# Shaping an antibody against a DUF2524 protein

A methionine sits among charged neighbours on a largely helical surface of the target, a DUF2524 domain-containing protein from Bacillota. The binder is an antibody Fv with a heavy chain (HC) and a light chain (LC). All structures and binding outcomes here come from computation, with nothing measured in the laboratory.

Target: MSCSSLKNRFEEMKNDGNLNFNDAITLYNDLQGSLDAHRMELVDLQAANETARAEHLEQHIQDGERMLAEIHKMTLS

Starting binder: VH: EVQLVESGGGLVQPGGSLRLSCEASEITLSSYNMNWVRQAPGKGLEWVSIITRRGGTRYADSVKGRFTISRDNSKNTMYLQMNSLRAEDTAVYYCARNSTLSAFDFWGQGTLVTVSS VL: QSVLTQPPSVSAAPGQKVTISCSGSSSKLLFARISWYQQLPGTAPKLLIYDNSKRASGIPDRFSGSKSGTSATLGITGLQTGDEADYYCGTWDTSSASMVFGGGTKLTVL

A model of the two together, with the target as the first chain:
Amino acid sequence: MSCSSLKNRFEEMKNDGNLNFNDAITLYNDLQGSLDAHRMELVDLQAANETARAEHLEQHIQDGERMLAEIHKMTLS
Amino acid sequence: EVQLVESGGGLVQPGGSLRLSCEASEITLSSYNMNWVRQAPGKGLEWVSIITRRGGTRYADSVKGRFTISRDNSKNTMYLQMNSLRAEDTAVYYCARNSTLSAFDFWGQGTLVTVSS
Amino acid sequence: QSVLTQPPSVSAAPGQKVTISCSGSSSKLLFARISWYQQLPGTAPKLLIYDNSKRASGIPDRFSGSKSGTSATLGITGLQTGDEADYYCGTWDTSSASMVFGGGTKLTVL
Repeated sequence: MSCSSLKNRFEEMKNDGNLNFNDAITLYNDLQGSLDAHRMELVDLQAANETARAEHLEQHIQDGERMLAEIHKMTLS
Repeated sequence: EVQLVESGGGLVQPGGSLRLSCEASEITLSSYNMNWVRQAPGKGLEWVSIITRRGGTRYADSVKGRFTISRDNSKNTMYLQMNSLRAEDTAVYYCARNSTLSAFDFWGQGTLVTVSS
Repeated sequence: QSVLTQPPSVSAAPGQKVTISCSGSSSKLLFARISWYQQLPGTAPKLLIYDNSKRASGIPDRFSGSKSGTSATLGITGLQTGDEADYYCGTWDTSSASMVFGGGTKLTVL
């Protein structure tokens, strides 16, 4: 599941007036799985000293973490 | 069953060098991110270095420039070359395998390095 | 010094329950995957829990893990004298590109 696909699902969920709890949980879990994969790739980039790519990926990870925090506030807090 | 066996520890004077080995059985080391973790006597665990499946490496700040992690795939063995050793490097050194990014599921039994005059 | 804070020691009687905390001040820990290790005297660490709450292979269910916010907890029920050990939490810190461990907790079974 790509980062951009998950971001689109997140924006659609945010803009939907009828929050579906199961869809939010599913999106949360899918987003966590995508972040896990990105964090492993970040280690590879850092270990290869690919600094520009590592910084770019780190920003995507931070964006994903913000989305998780928002979903958490909407459903789990 | 998976086994990791460290060797190469011993007594060495400050400024000296040692090479540690970690030999694996029942797994192919190059399929995993592999780590060195050390533990000074009576102290906690301290991560030292990682070699990734792709061969990239990272080091704790305390050992950068002095320690080199490497892997020989034909011998299914990981190494830690330790140069310019200091008293604070005295520890049991473990090799450990990542199962996930944040978890080490197999550890060797450790090899003791003592740095003393 | 550790990014992850653990109590230096805990104790409980055989058969009782004990919890060991692992906490940090960084908001990055909200989404961290926490692992827990048991180190019996004179032995290597052994993985108990990974991904906050999943038991490693062969670990009995009296060991459990949970995480709330930036605080993680290891629970041990039905304490046995063989559970006397040091316990460590750990996580990969993406900002330092390194594994970090808590300072360890010595469990005494009285």

Residues marked HC or LC belong to the binder and are numbered sequentially along each chain; unmarked residues belong to the target. Each variant is built on and compared with the baseline, the best design so far.

## 1. LC Phe31→His

Can histidine stand in for LC Phe31, which lies in CDR-L1 against Glu65, Leu68 and Ala69?

Result: Predicted binding is much weaker, and the variant has no reliable pose. Histidine keeps a ring but is more polar, which probably suits the nonpolar parts of this patch less well.

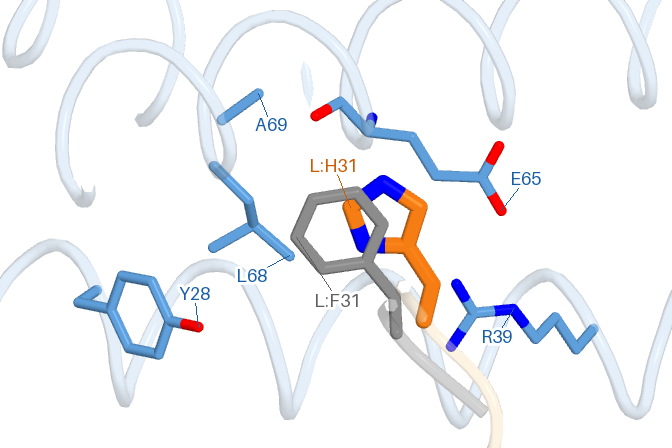
LC Phe31→His near Glu65, Leu68 and Ala69, with the old side chain gray, the new one orange and target residues blue. These views use one predicted model apiece and draw its polar contacts as dashes; only those that persist from model to model count as bonds in the text.

## 2. HC Arg58→Val, HC Leu101→Asp, LC Phe31→Val

What happens when three packing residues change together? HC Arg58 (CDR-H2) rests on Ala47, HC Leu101 (CDR-H3) on Arg39, Met40 and Val43, and LC Phe31 on Glu65, Leu68 and Ala69.

Result: The combination is predicted to be strongly deleterious, and its placement is uncertain. Both valines shorten the binder's reach, while aspartate brings charge to a partly greasy surface. Any of these could be responsible.

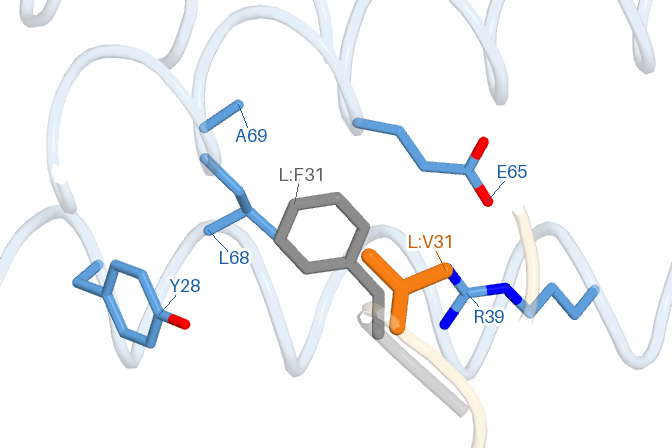
LC Phe31→Val beside Glu65, Leu68 and Ala69.

## 3. HC Gly56→Ala, HC Thr57→Lys, LC Thr94→Ser

How much do side chains matter where the backbone makes contact? In CDR-H2, HC Gly56 grazes Ala47 and HC Thr57 shares a backbone hydrogen bond with it. LC Thr94 (CDR-L3) packs against Arg39 and Leu42, and its backbone bonds to Gln46.

Result: This is a far poorer predicted binder, with no dependable pose. Added bulk in CDR-H2 or the methyl group lost from CDR-L3 may matter, but the effects cannot be separated.

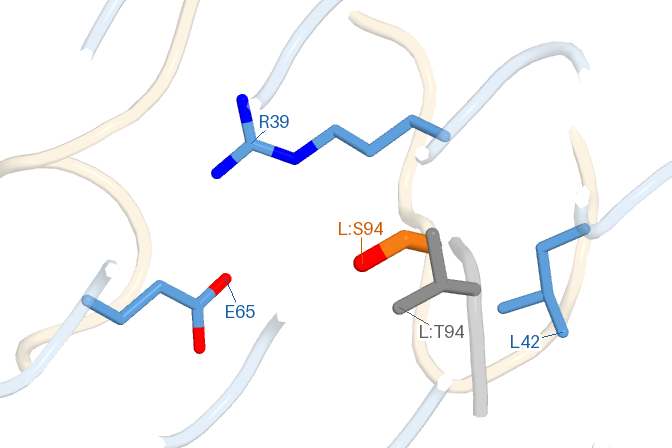
LC Thr94→Ser with Arg39, Leu42 and Glu65.

## 4. LC Arg33→Met

LC Arg33 in CDR-L1 forms a salt bridge with Asp36. What does a long, uncharged side chain do here?

Result: The substitution is predicted to impair binding severely, leaving the pose unresolved. Methionine may take up much of arginine's space without offering the charge pairing that compensates for that bulk.

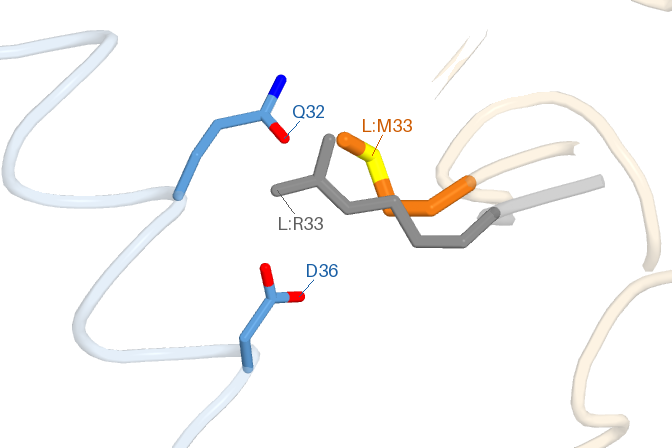
LC Arg33→Met next to Gln32 and Asp36.

## 5. HC Gly56→Thr

What if HC Gly56, which only brushes Ala47, gains a branched side chain?

Result: Predicted binding is far weaker, and no convincing complex emerges. Glycine permits backbone angles that threonine disfavors, so the loop may need its flexibility or simply lack room. That could also have contributed in variant 3.

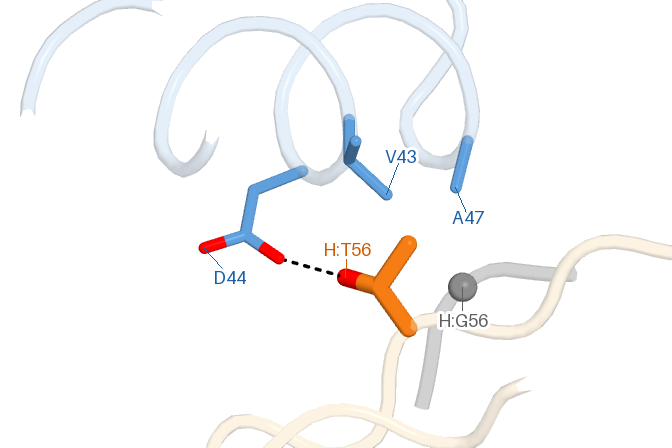
HC Gly56→Thr near Val43, Asp44 and Ala47.

## 6. LC Ala97→Tyr

LC Ala97 in CDR-L3 sits against Gln46. How does a large aromatic ring fare in its place?

Result: The variant is a poorer predicted binder and cannot be positioned with confidence. Tyrosine plausibly crowds a spot where a methyl group already reaches the target.

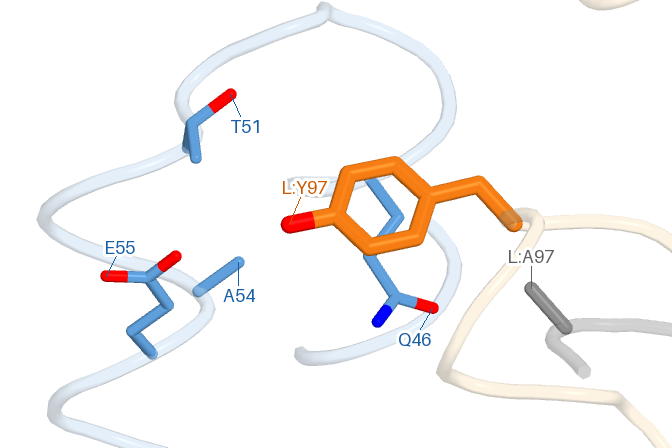
LC Ala97→Tyr with Gln46, Thr51, Ala54 and Glu55.

## 7. HC Thr57→Met, LC Phe31→Leu, LC Ser95→Tyr

What follows from mostly nonpolar replacements in three loops? HC Thr57 bonds to Ala47 through its backbone, LC Phe31 covers Glu65, Leu68 and Ala69, and LC Ser95 (CDR-L3) skims Glu58.

Result: The set is predicted to be about neutral, so the baseline stays. The pose shifts: HC Met57 keeps the backbone bond, LC Leu31 packs against Gln62 and Glu65 with a backbone bond to Arg39, and LC Tyr95 finds no lasting partner.

Elsewhere, HC Arg58 gains a hydrogen bond to Asn49, LC Lys28 pairs with Glu58, and HC Leu101 trades Arg39 and Val43 for Asp36. Gains and losses seem to cancel. In this company, at least, LC position 31 tolerates a sizeable hydrophobe without a ring.

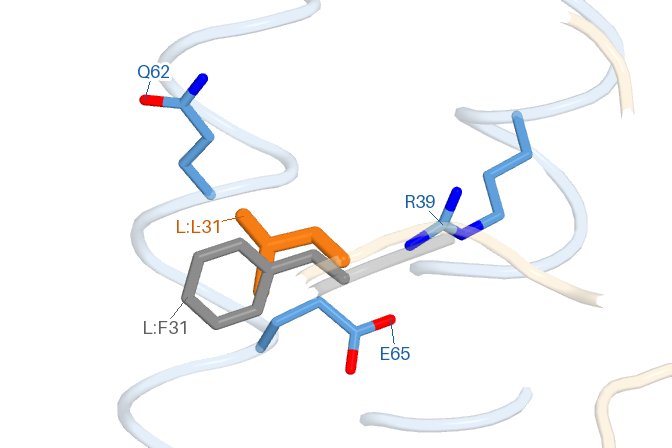
LC Phe31→Leu among Arg39, Gln62 and Glu65.

## 8. LC Thr94→Leu

LC Thr94 touches Arg39 and Leu42 while its backbone bonds to Gln46. How does a larger, wholly nonpolar side chain compare?

Result: Leucine is predicted to be deleterious, and the pose becomes unreliable. Threonine's compact, branched shape and hydroxyl group may fit this spot more closely.

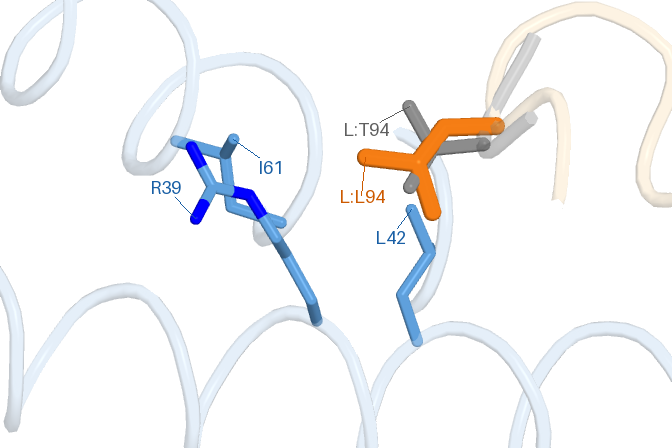
LC Thr94→Leu beside Arg39, Leu42 and Ile61.

## 9. LC Arg33→Ala

What if LC Arg33, the salt-bridge partner of Asp36, is cut back to a methyl group?

Result: Predicted binding is stronger, and this variant becomes the baseline. The pose shifts, with LC Ala33 against Arg39. HC Thr52 now packs against Asp44, and salt bridges form from HC Arg53 to Asp44 and from LC Lys28 to Glu58. HC Leu101 lets go of Arg39 and Val43, and LC Phe31 leaves Leu68.

Methionine and alanine both give up the original salt bridge, so size probably explains their opposite outcomes. The smaller residue may let the antibody settle into a better position.

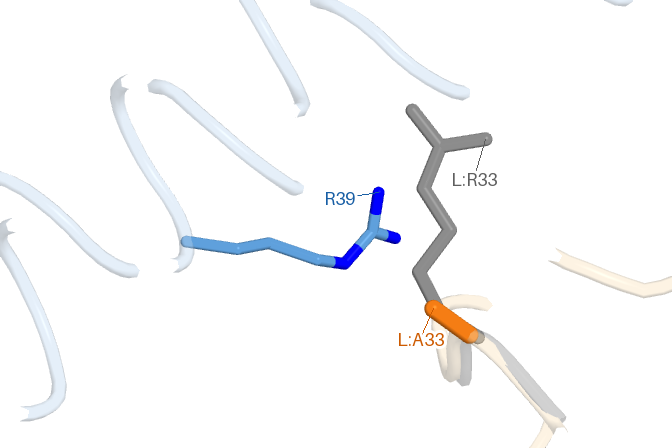
LC Arg33→Ala next to Arg39.

## 10. HC Thr52→Met, LC Asp51→His, LC Lys54→Arg

How does the interface respond to changes around two target aspartates? HC Thr52 (CDR-H2) lies against Asp44. In CDR-L2, LC Asp51 sits near the like-charged Asp36, while LC Lys54 forms a salt bridge with Asp36 and touches Gln32.

Result: Together these are predicted to impair binding greatly, and no trustworthy pose remains. Removing a repulsion might be expected to help, but all three replacements are larger and could crowd the interface.

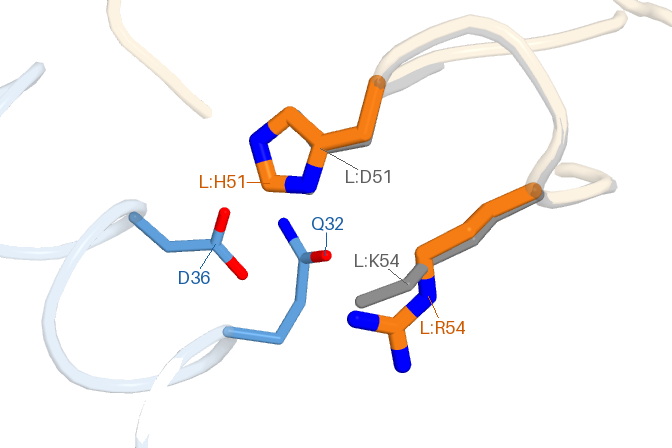
LC Lys54→Arg and LC Asp51→His near Gln32 and Asp36.

## 11. HC Arg58→Leu, LC Asp51→Gln, LC Lys54→His

What comes of replacing three charged residues with largely neutral ones? HC Arg58 packs against Ala47, LC Asp51 lies close to Asp36, and LC Lys54 contacts both Gln32 and Asp36.

Result: Predicted binding is much weaker, with the complex poorly defined. Losing the lysine's salt bridge or the arginine's reach may outweigh any relief of repulsion, though neither change is tested alone.

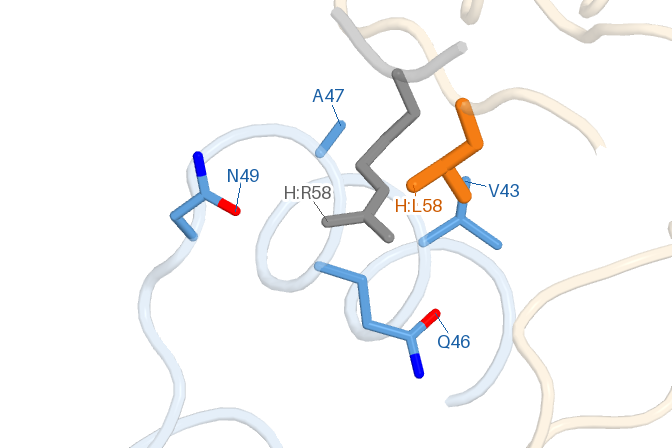
HC Arg58→Leu with Val43, Gln46, Ala47 and Asn49.

## 12. HC Arg58→His, HC Ser99→Pro, LC Phe31→Tyr

How do three different rings fit? HC Arg58 rests on Ala47, and HC Ser99 (CDR-H3) lightly touches Met40. LC Phe31 now lies against Gln62, Glu65 and Arg66, with a backbone bond to Arg39.

Result: The trio is predicted to be highly deleterious and yields no clear pose. Proline could distort CDR-H3, histidine shortens the reach toward Ala47, and tyrosine adds a hydroxyl that needs room. Which matters most is unknown.

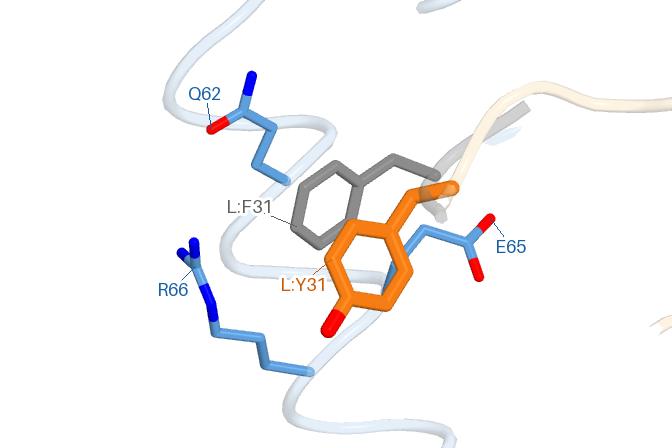
LC Phe31→Tyr beside Gln62, Glu65 and Arg66.

## 13. HC Asn33→Thr, HC Thr57→Ser, HC Asn98→Phe

What about positions that make little contact? HC Asn33 (CDR-H1) grazes Met40, Val43 and Asp44, HC Thr57 now only brushes Ala47, and HC Asn98 (CDR-H3) has no steady partner.

Result: This is a far better predicted binder, and all three substitutions enter the baseline. HC Phe98 packs against Met40, and HC Arg53 adds packing to its salt bridge with Asp44. HC Thr33 stays in light contact with Met40 and Asp44, as HC Ser57 does with Ala47.

Aromatic rings pair well with methionine's polarizable, nonpolar side chain, which offers a plausible explanation. Still, the gain belongs to the three substitutions together.

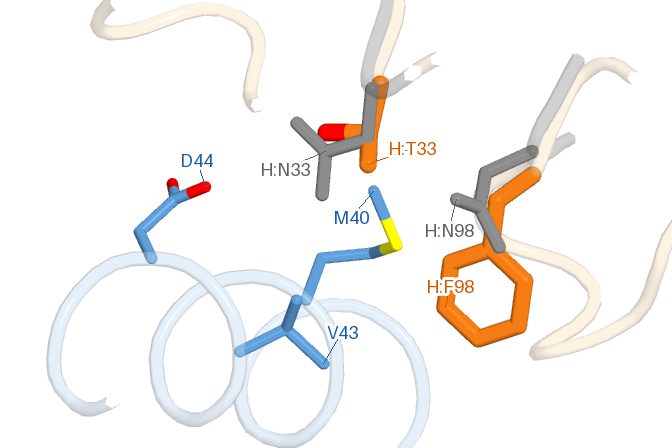
HC Asn33→Thr and HC Asn98→Phe around Met40, Val43 and Asp44.

## 14. HC Gly56→Gln, HC Ser99→Lys, HC Thr100→Gly

What is the effect of enlarging two residues and shrinking a third? HC Gly56 skims Ala47, HC Ser99 skims Met40, and HC Thr100 (CDR-H3) packs against Met40.

Result: The variant is predicted to bind far more weakly, with no well-defined pose. It exchanges some packing on Met40 for a nearby charge. It also replaces HC Gly56, as two earlier unfavorable variants do, so several causes are possible.

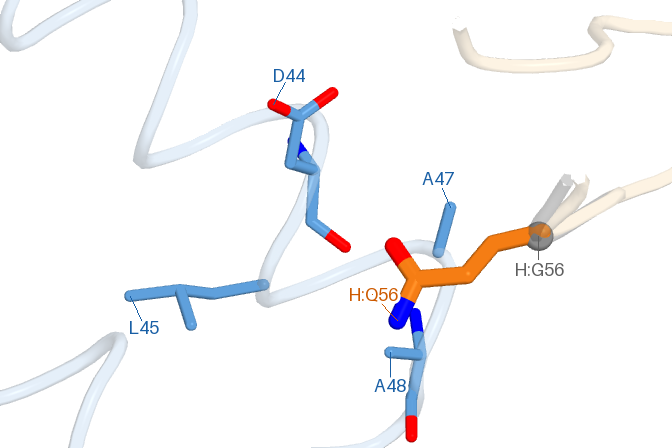
HC Gly56→Gln near Asp44, Leu45, Ala47 and Ala48.

## 15. HC Arg54→His

HC Arg54 in CDR-H2 forms salt bridges with Glu41 and Asp44 and packs against the latter. Can histidine fill this role?

Result: The substitution is predicted to impair binding markedly. HC His54 still packs against Asp44 and hydrogen-bonds to it, but both salt bridges disappear, as does the packing of HC Arg53 on Asp44. Shorter and mostly uncharged, histidine probably cannot serve two carboxylates.

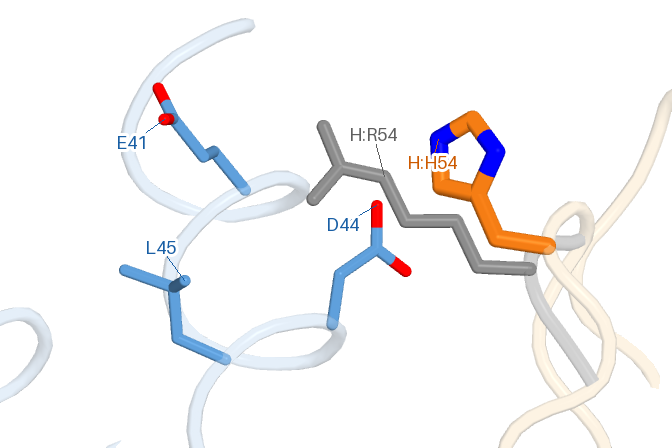
HC Arg54→His with Glu41, Asp44 and Leu45.

## 16. LC Lys28→Arg

LC Lys28 in CDR-L1 pairs with Glu58. Does it matter which positive side chain sits here?

Result: Predicted binding is much weaker. LC Arg28 keeps the salt bridge, although HC Arg53 no longer packs against Asp44. These contacts do not explain so large a drop.

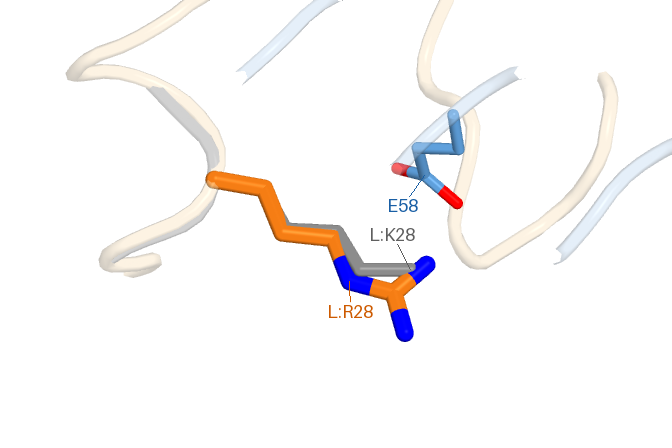
LC Lys28→Arg beside Glu58.

## Which design comes out ahead?

Variant 13 is the best overall, carrying LC Arg33→Ala, HC Asn33→Thr, HC Thr57→Ser and HC Asn98→Phe. Its predicted binding is far stronger than that of the starting binder, and its interface is modelled with moderate confidence.

Final binder: VH: EVQLVESGGGLVQPGGSLRLSCEASEITLSSYTMNWVRQAPGKGLEWVSIITRRGGSRYADSVKGRFTISRDNSKNTMYLQMNSLRAEDTAVYYCARFSTLSAFDFWGQGTLVTVSS VL: QSVLTQPPSVSAAPGQKVTISCSGSSSKLLFAAISWYQQLPGTAPKLLIYDNSKRASGIPDRFSGSKSGTSATLGITGLQTGDEADYYCGTWDTSSASMVFGGGTKLTVL

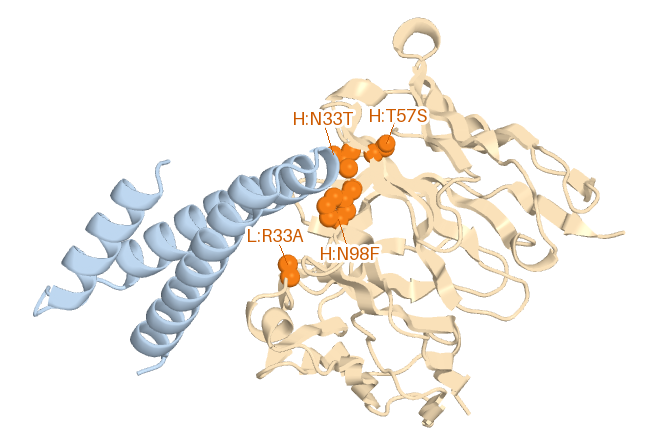
The final complex, with the target pale blue, the binder pale orange and side chains that differ from the start as orange spheres.

## What does this target want from a binder?

The predictions favor nonpolar cover for Met40, supplied by HC Phe98 and HC Thr100, with positive charges meeting the target's acids. HC Arg54 bridges Glu41 and Asp44, HC Arg53 and HC Thr52 also engage Asp44, and LC Lys28 pairs with Glu58.

The preferred light chain has a small residue at LC position 33 against Arg39 and a sizeable hydrophobe at LC position 31 against Gln62, Glu65 and Arg66. Compact LC Thr94 and LC Ala97 meet Gln46. LC Trp92, never varied, packs against Val43 and bonds to Gln46.

The predictions argue against replacing HC Gly56, enlarging LC Thr94 or LC Ala97, and putting methionine at LC position 33 or histidine at LC position 31 or HC position 54. Even arginine for LC Lys28 is disfavored. Changes to HC Arg58, LC Asp51 and LC Lys54 fare poorly too, but are tested only in combinations.